The target is a co-chaperone DjlA N-terminal domain-containing protein from Bacteroidota: MPNNRTNKTIAGYHLLMILSAVDYRIGAEEDAVIRDYIVEEFPFRVNLDKQMDIISNLRHDEWENHFQKMMDDFYDDSTEAERDSLLRFAIKLSAADNVITKEENYYLNLLFNAWKPE

The starting binder is a nanobody, numbered sequentially along its chain: QVQLQESGGGLVQAGGSLRLSCTTSGFTSRIAQMSWFRQAPGEEREFVGAIILIVDYTYYADSVKGRFTISRDNAKNTFYLQMNSLKTEDTAVYYCAAGPEVGLNSLDADYYDYWGQGTQVTVSS

Here is the predicted structure of the unmutated complex.
Amino acid sequence: MPNNRTNKTIAGYHLLMILSAVDYRIGAEEDAVIRDYIVEEFPFRVNLDKQMDIISNLRHDEWENHFQKMMDDFYDDSTEAERDSLLRFAIKLSAADNVITKEENYYLNLLFNAWKPE
Amino acid sequence: QVQLQESGGGLVQAGGSLRLSCTTSGFTSRIAQMSWFRQAPGEEREFVGAIILIVDYTYYADSVKGRFTISRDNAKNTFYLQMNSLKTEDTAVYYCAAGPEVGLNSLDADYYDYWGQGTQVTVSS
């Protein structure tokens, strides 16, 4: 049976792209910045163009459930250092204009609460 | 129990510098953010700046950006607010606060469960 688990490279890309989308800053510039981070930090070579298409076709009412799945899949495939790295980048990306919107803050805190070190 | 205690307040001339300390105890992994707030007489409490603890990311209100810096010393369980180029409008009681969520740049107390008692900063002309 096919495994529905998304590898950390793809999951990380989806998490960051959804965070950009909830702040209404999704576009070619955000995609390029996110892709540069993903390629630098993770060893997998993946087709992110296909993943961009998948994310673009999500309805807004699907975002939370999809985000939750990507959080779980990333956790299952990553180290604590990789999770810390993604959190640092997500916060920097979200706080670029010194304002974090309520919806963006909600998703950031989903990550933070799910990935707290123990 | 989580406790916060501010110190280092006082009287300083405009253009001067002052460093506030917030000594903490009982912080758990559930504390996501520590923030500095200030309140001048007759005014509402104003956000000054914050540090997101897991990543040590700092951000500041526009009124203090470039003049104030937040840092921490984990060995001493202490956070600092370095205030440079002080202005008379910086006169206020300064509070440190801690909470379980990464907060918005706001005065919303719902993001902070724990507060210190405050320390007075007075900037004279």
């Amino acid at each position: 049976m096919p495994n529905n688990r998304t590898n950390k490279t793809i999951a990380g890309y989806h998490l960051l792209m959804i965070l950009s989308a909830v702040d209404y800053r999704i576009g070619a510039e955000e995609d390029a910045v996110i892709r540069d981070y993903i390629v630098e930090e993770f060893p997998f070579r993946v087709n992110l163009d296909k993943q961009m298409d998948i994310i673009s076709n999500l309805r807004h009412d699907e975002w939370e459930n999809h985000f939750q799945k990507m959080m779980d899949d990333f956790y299952d495939d990553s180290t604590e250092a990789e999770r810390d790295s993604l959190l640092r980048f997500a916060i920097k990306l979200s706080a670029a204009d010194n304002v974090i919107t309520k919806e963006e803050n909600y998703y950031l805190n989903l990550l933070f609460n799910a990935w707290k070190p123990e | 129990q989580v406790q916060l205690q501010e110190s280092g307040g006082g009287l300083v001339q405009a253009g001067g510098s002052l460093r506030l300390s917030c000594t903490t105890s009982g912080f758990t992994s559930r504390i996501a953010q520590m923030s500095w707030f200030r309140q001048a007489p007759g005014e509402e409490r104003e956000f000054v700046g914050a540090i997101i603890l897991i990543v040590d990311y700092t951000y500041y209100a526009d009124s203090v950006k470039g003049r104030f810096t937040i840092s921490r010393d984990n060995a001493k369980n202490t956070f600092y607010l370095q205030m440079n180029s002080l202005k008379t409008e910086d006169t206020a009681v300064y509070y440190c606060a801690a909470g379980p969520e990464v907060g918005l740049n706001s005065l919303d107390a719902d993001y902070y469960d724990y507060w210190g008692q405050g320390t007075q900063v007075t900037v004279s002309s």

The site is mostly helical. The target offers hydrophobic side chains at L87, I91, L108 and F112, with I100 and P117 in loops, alongside the charged R83, D84, R88 and K116 and the polar N105, N109 and N113. All structures and binding outcomes here are computed, not measured in the laboratory. Each trial modifies the current lead, initially the starting design, which has no reliably modelled pose.

The first trial combines R30->A, I54->Q, V55->E and G103->T, and this binder is predicted to underperform the current lead. The changes touch all three binding loops and make CDR2 more polar. Neither design can be placed with confidence, so contacts cannot explain the loss.

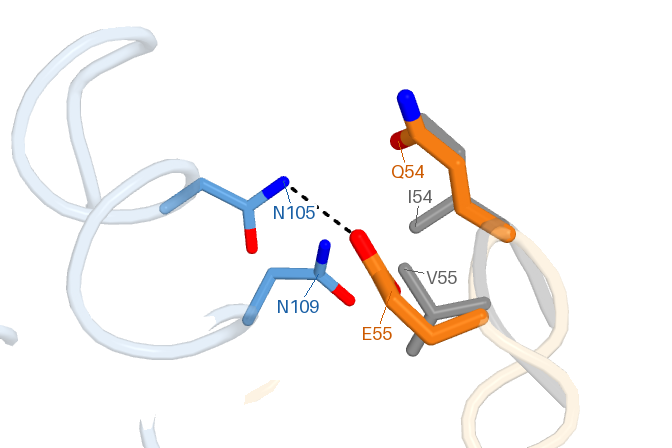
Binder changes V55->E and I54->Q with target N105 and N109, old side chains in gray, new ones in orange and target residues in blue. These views use one predicted model apiece and draw its polar contacts as dashes; some don't hold up in repeat predictions, and the text doesn't count them.

The expectation for D56->S, in CDR2, is that it strengthens binding, and it becomes the current lead. A credible pose appears, in which the serine just grazes target R88. So slight a contact does not explain the gain, although a small neutral side chain may be easier to accommodate than a carboxylate.

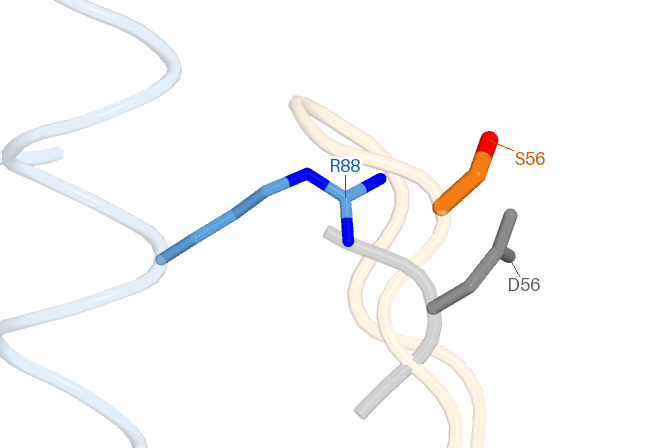
Binder change D56->S with target R88.

If the binder takes on R30->S, I54->G, E101->D and N105->G, its engagement is predicted to be severely impaired. In the current lead, I54 rests against target F112 and P117, while binder N105 lies against target I100 and hydrogen-bonds to its backbone. Glycine removes both side chains, and the pose becomes uncertain, but no single change can be blamed.

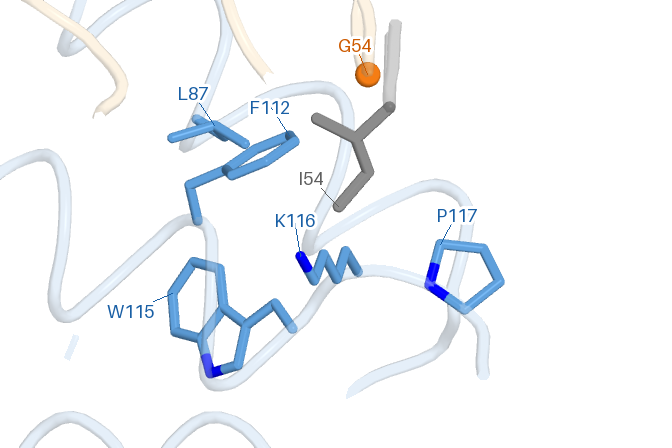
Binder change I54->G with target L87, F112, W115, K116 and P117.

Next is V102->T, in CDR3, whose computed binding is far weaker than that of the current lead. The valine packs against target F112, and its backbone hydrogen-bonds to target N105 and N109. Threonine has nearly the same shape but replaces a methyl with a hydroxyl. The loss of a dependable pose suggests that a polar group is costly beside the aromatic ring.

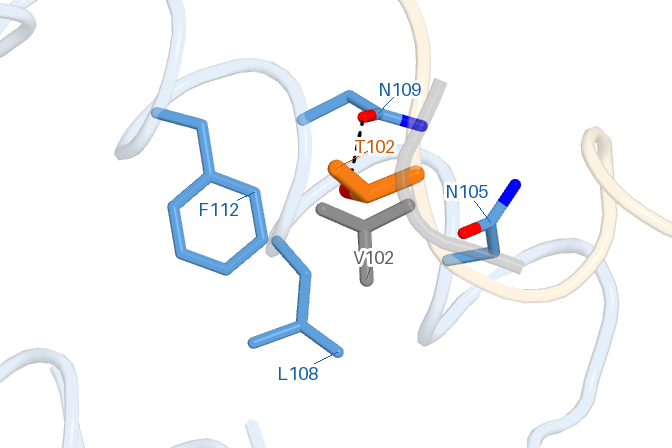
Binder change V102->T with target N105, L108, N109 and F112.

The binder with R30->S, S56->G, E101->D and N105->G falls far short of the current lead in predicted binding. The original R30, S56 and E101 only skim the target, whereas binder N105 holds target I100. Since I54 is retained and the pose still dissolves, this group of changes does its harm without removing that side chain.

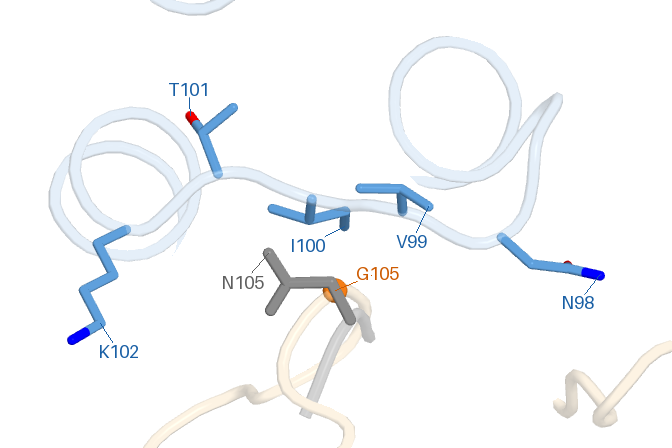
Binder change N105->G with target N98, V99, I100, T101 and K102.

The prediction for L104->V is that it weakens binding. This CDR3 leucine reaches into a hydrophobic cluster formed by target I91, I100 and L108. Valine is also nonpolar, but it is shorter and branches closer to the backbone. The variant has no settled pose, plausibly because the position requires reach as well as hydrophobicity.

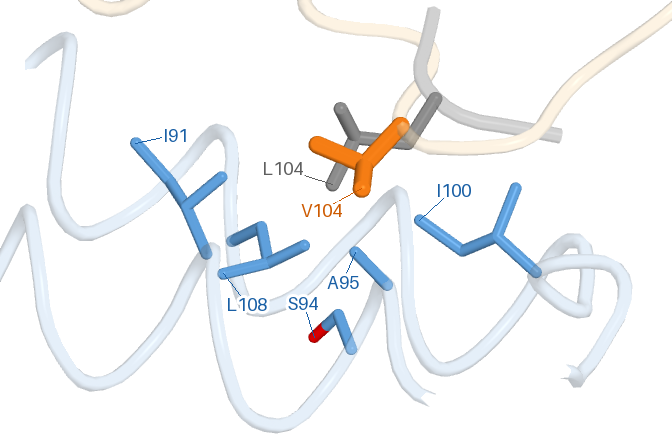
Binder change L104->V with target I91, S94, A95, I100 and L108.

With S106->A and Y111->E, engagement is expected to be greatly impaired. Neither original CDR3 residue touches the target consistently, so direct contacts do not account for the loss of a defined pose. The current lead still carries D56->S alone.

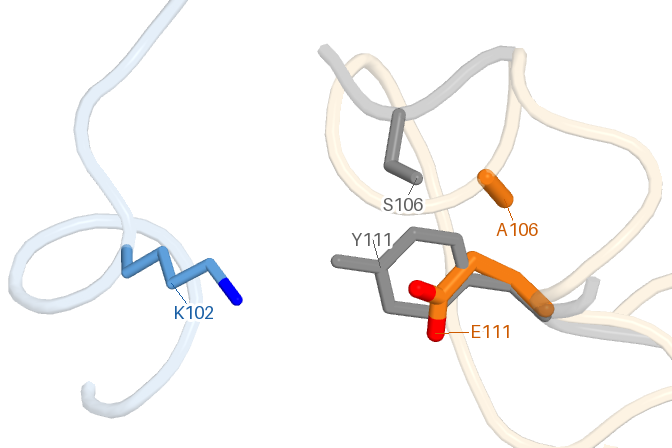
Binder changes Y111->E and S106->A, superposed, with target K102.

For the variant carrying R30->V, I54->V, V55->L and N105->S, modelled binding is weaker than that of the current lead. Binder V55 sits against target D84, L87 and R88, with a backbone hydrogen bond to R88. Resizing both it and I54 may spoil the CDR2 fit, but the new pose is unresolved and the other changes could contribute.

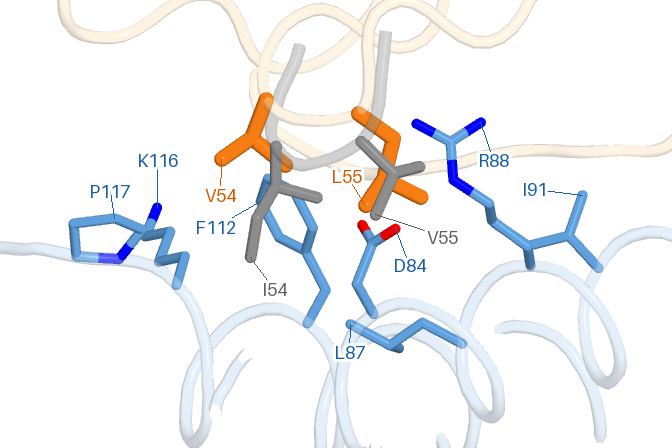
Binder changes V55->L and I54->V with target D84, L87, R88, I91, F112 and P117.

The binder with I54->R is predicted to outbind the current lead, and replaces it. Arginine preserves the packing against target F112 and P117, adds L87, forms a salt bridge with D84 and hydrogen-bonds to the backbone of W115. Its aliphatic stem can stand in for isoleucine while its charged tip finds polar partners. These gains apparently outweigh the nearby positive charge of target R83 and the loss of the hydrogen bond from binder N105 to target I100.

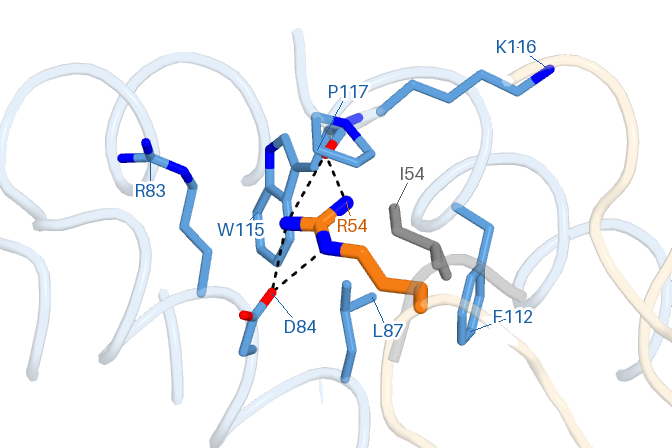
Binder change I54->R with target R83, D84, L87, F112, W115 and P117.

The expectation for R30->S, I31->L, R54->G and E101->G together is that they weaken binding sharply. Of the replaced residues, I31 has no persistent contact, and R30 and E101 merely brush target K116 and N109. Stripping away the salt bridge, hydrogen bond and packing of R54 is the likeliest reason the pose becomes uncertain, though this trial does not isolate it.

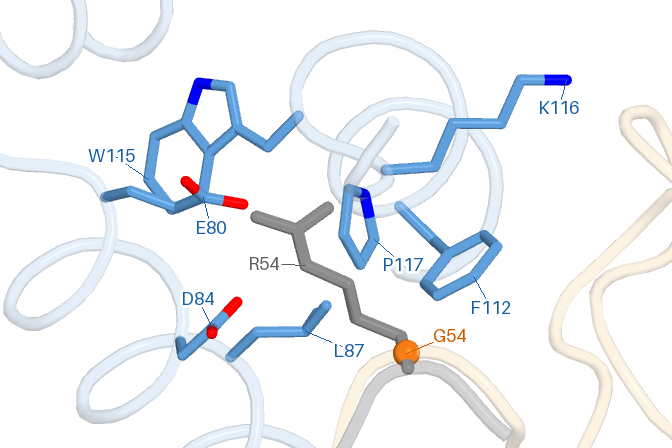
Binder change R54->G with target E80, D84, L87, F112, W115 and P117.

If CDR3 takes on E101->K, G103->L, N105->G and S106->A, predicted engagement is enhanced, and all four changes are carried forward. Positions 101 and 103 still only graze target N109 and N105, the new G105 lightly meets target I100, and A106 has no lasting contact. The unchanged binder L104, however, gains packing against target S94 and L108, suggesting a better-seated loop. N105->G and S106->A both appear in earlier losing sets, so neither is prohibitive in itself.

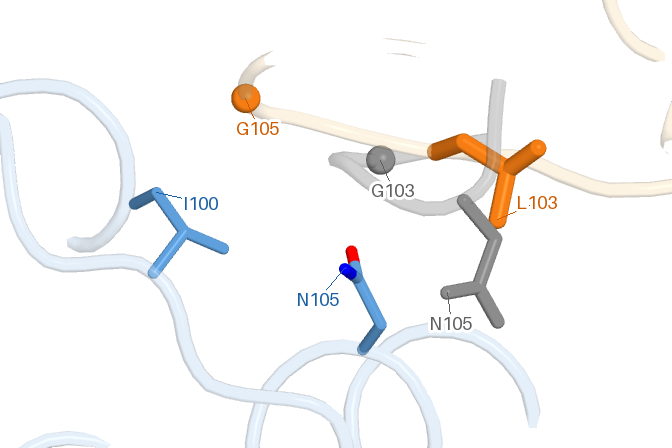
Binder changes N105->G and G103->L, superposed, with target I100 and N105.

The next variant is R30->E, in CDR1, and its computed binding is about on par with that of the current lead. A glancing contact with target K116 disappears, and glutamate forms no steady salt bridge in its place. Charge seems to matter little at this peripheral position, and the change is not kept.

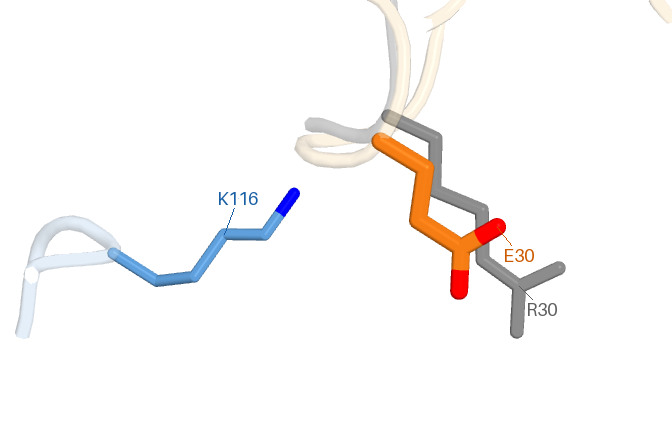
Binder change R30->E with target K116.

The binder with A32->F and L53->I is predicted to outbind the current lead, and both changes are kept. Where alanine makes no regular contact, phenylalanine extends from CDR1 to lie against target F112 and N113. Position 53 stays off the target, so the added aromatic surface is the more plausible cause, although the pair is not separated. The gain comes despite binder L104 losing a backbone hydrogen bond to target N105.

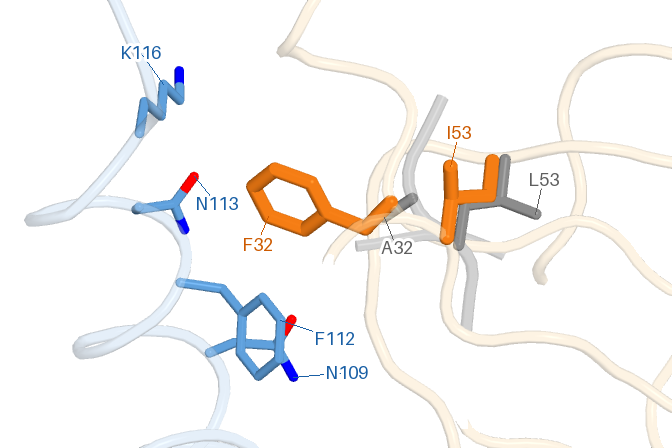
Binder changes A32->F and L53->I with target N109, F112, N113 and K116.

The prediction for R54->K, Y57->W, V102->I and L103->V is that they weaken binding greatly. Each keeps its chemical class, yet no trustworthy pose remains. Lysine lacks the branched hydrogen-bonding head of arginine, tryptophan enlarges a ring that rests on target I91 and K92, and isoleucine adds bulk against target L108 and F112. Any of these could disturb a close fit.

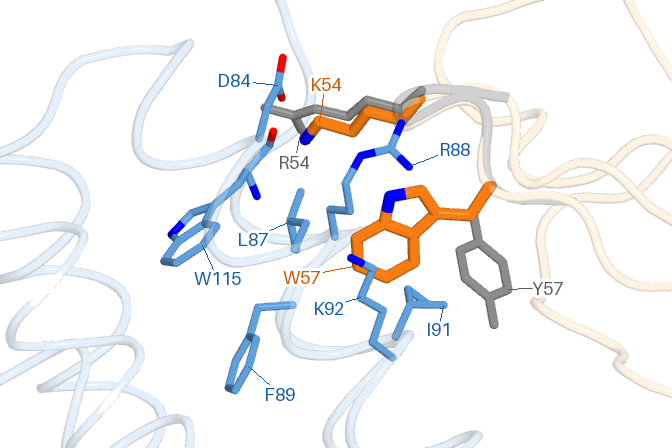
Binder changes R54->K and Y57->W, superposed, with target D84, L87, R88, I91, K92 and W115.

With R30->S, G99->A, D108->S and Y111->E, engagement is expected to be enhanced, and this variant becomes the current lead. S30 just reaches target K116, and the other three have no sustained contact before or after. Binder L104 regains its backbone hydrogen bond to target N105, which hints at an indirect effect on CDR3 shape. R30->S and Y111->E, both members of earlier losing sets, are tolerated in this setting.

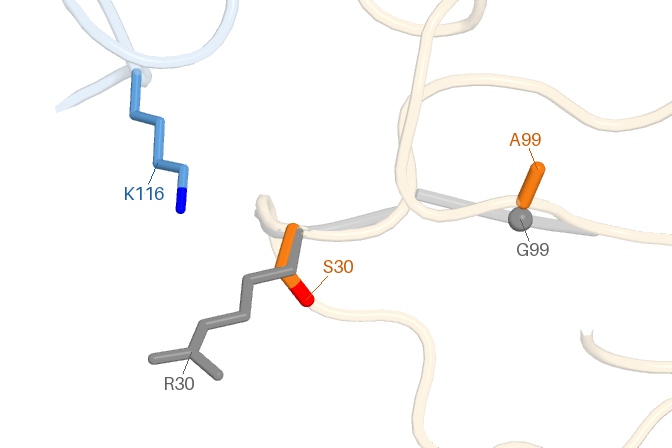
Binder changes R30->S and G99->A with target K116.

This design is the best overall, with a confidently modelled interface and far better predicted binding than the start: QVQLQESGGGLVQAGGSLRLSCTTSGFTSSIFQMSWFRQAPGEEREFVGAIIIRVSYTYYADSVKGRFTISRDNAKNTFYLQMNSLKTEDTAVYYCAAAPKVLLGALSADEYDYWGQGTQVTVSS

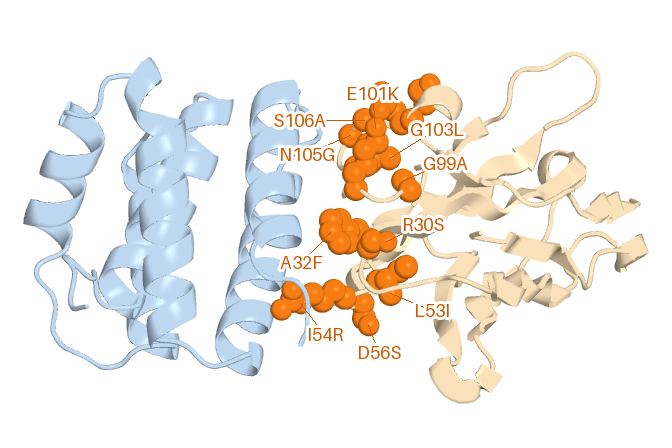
The whole final complex, with the target in pale blue, the binder in pale orange and side chains that differ from the start as orange spheres.

The predictions favor a binder that covers the target's hydrophobic surface with closely fitted side chains and pairs with the polar groups around it. In CDR2, that means arginine at 54, which combines packing with bonds to target D84 and the W115 backbone, and serine rather than aspartate at 56. Around them, binder I52 covers target I91 and F112, V55 meets L87 and R88, and Y57 lies on I91 and K92. CDR1 contributes an aromatic ring at 32 against target F112, N113 and K116. In CDR3, the preference is for a compact nonpolar valine at 102 against target F112 and a longer leucine at 104 against I91 and I100, their backbones hydrogen-bonding to target N109 and N105 respectively.

The predictions argue most directly against adding a hydroxyl at 102 or shortening the side chain at 104. On the weaker evidence of combined changes, they also disfavor glycine at 54 and resizing several packed residues at once, even conservatively. Position 30 tolerates a charge reversal, while CDR3 residues with little target contact are best judged together with their neighbours.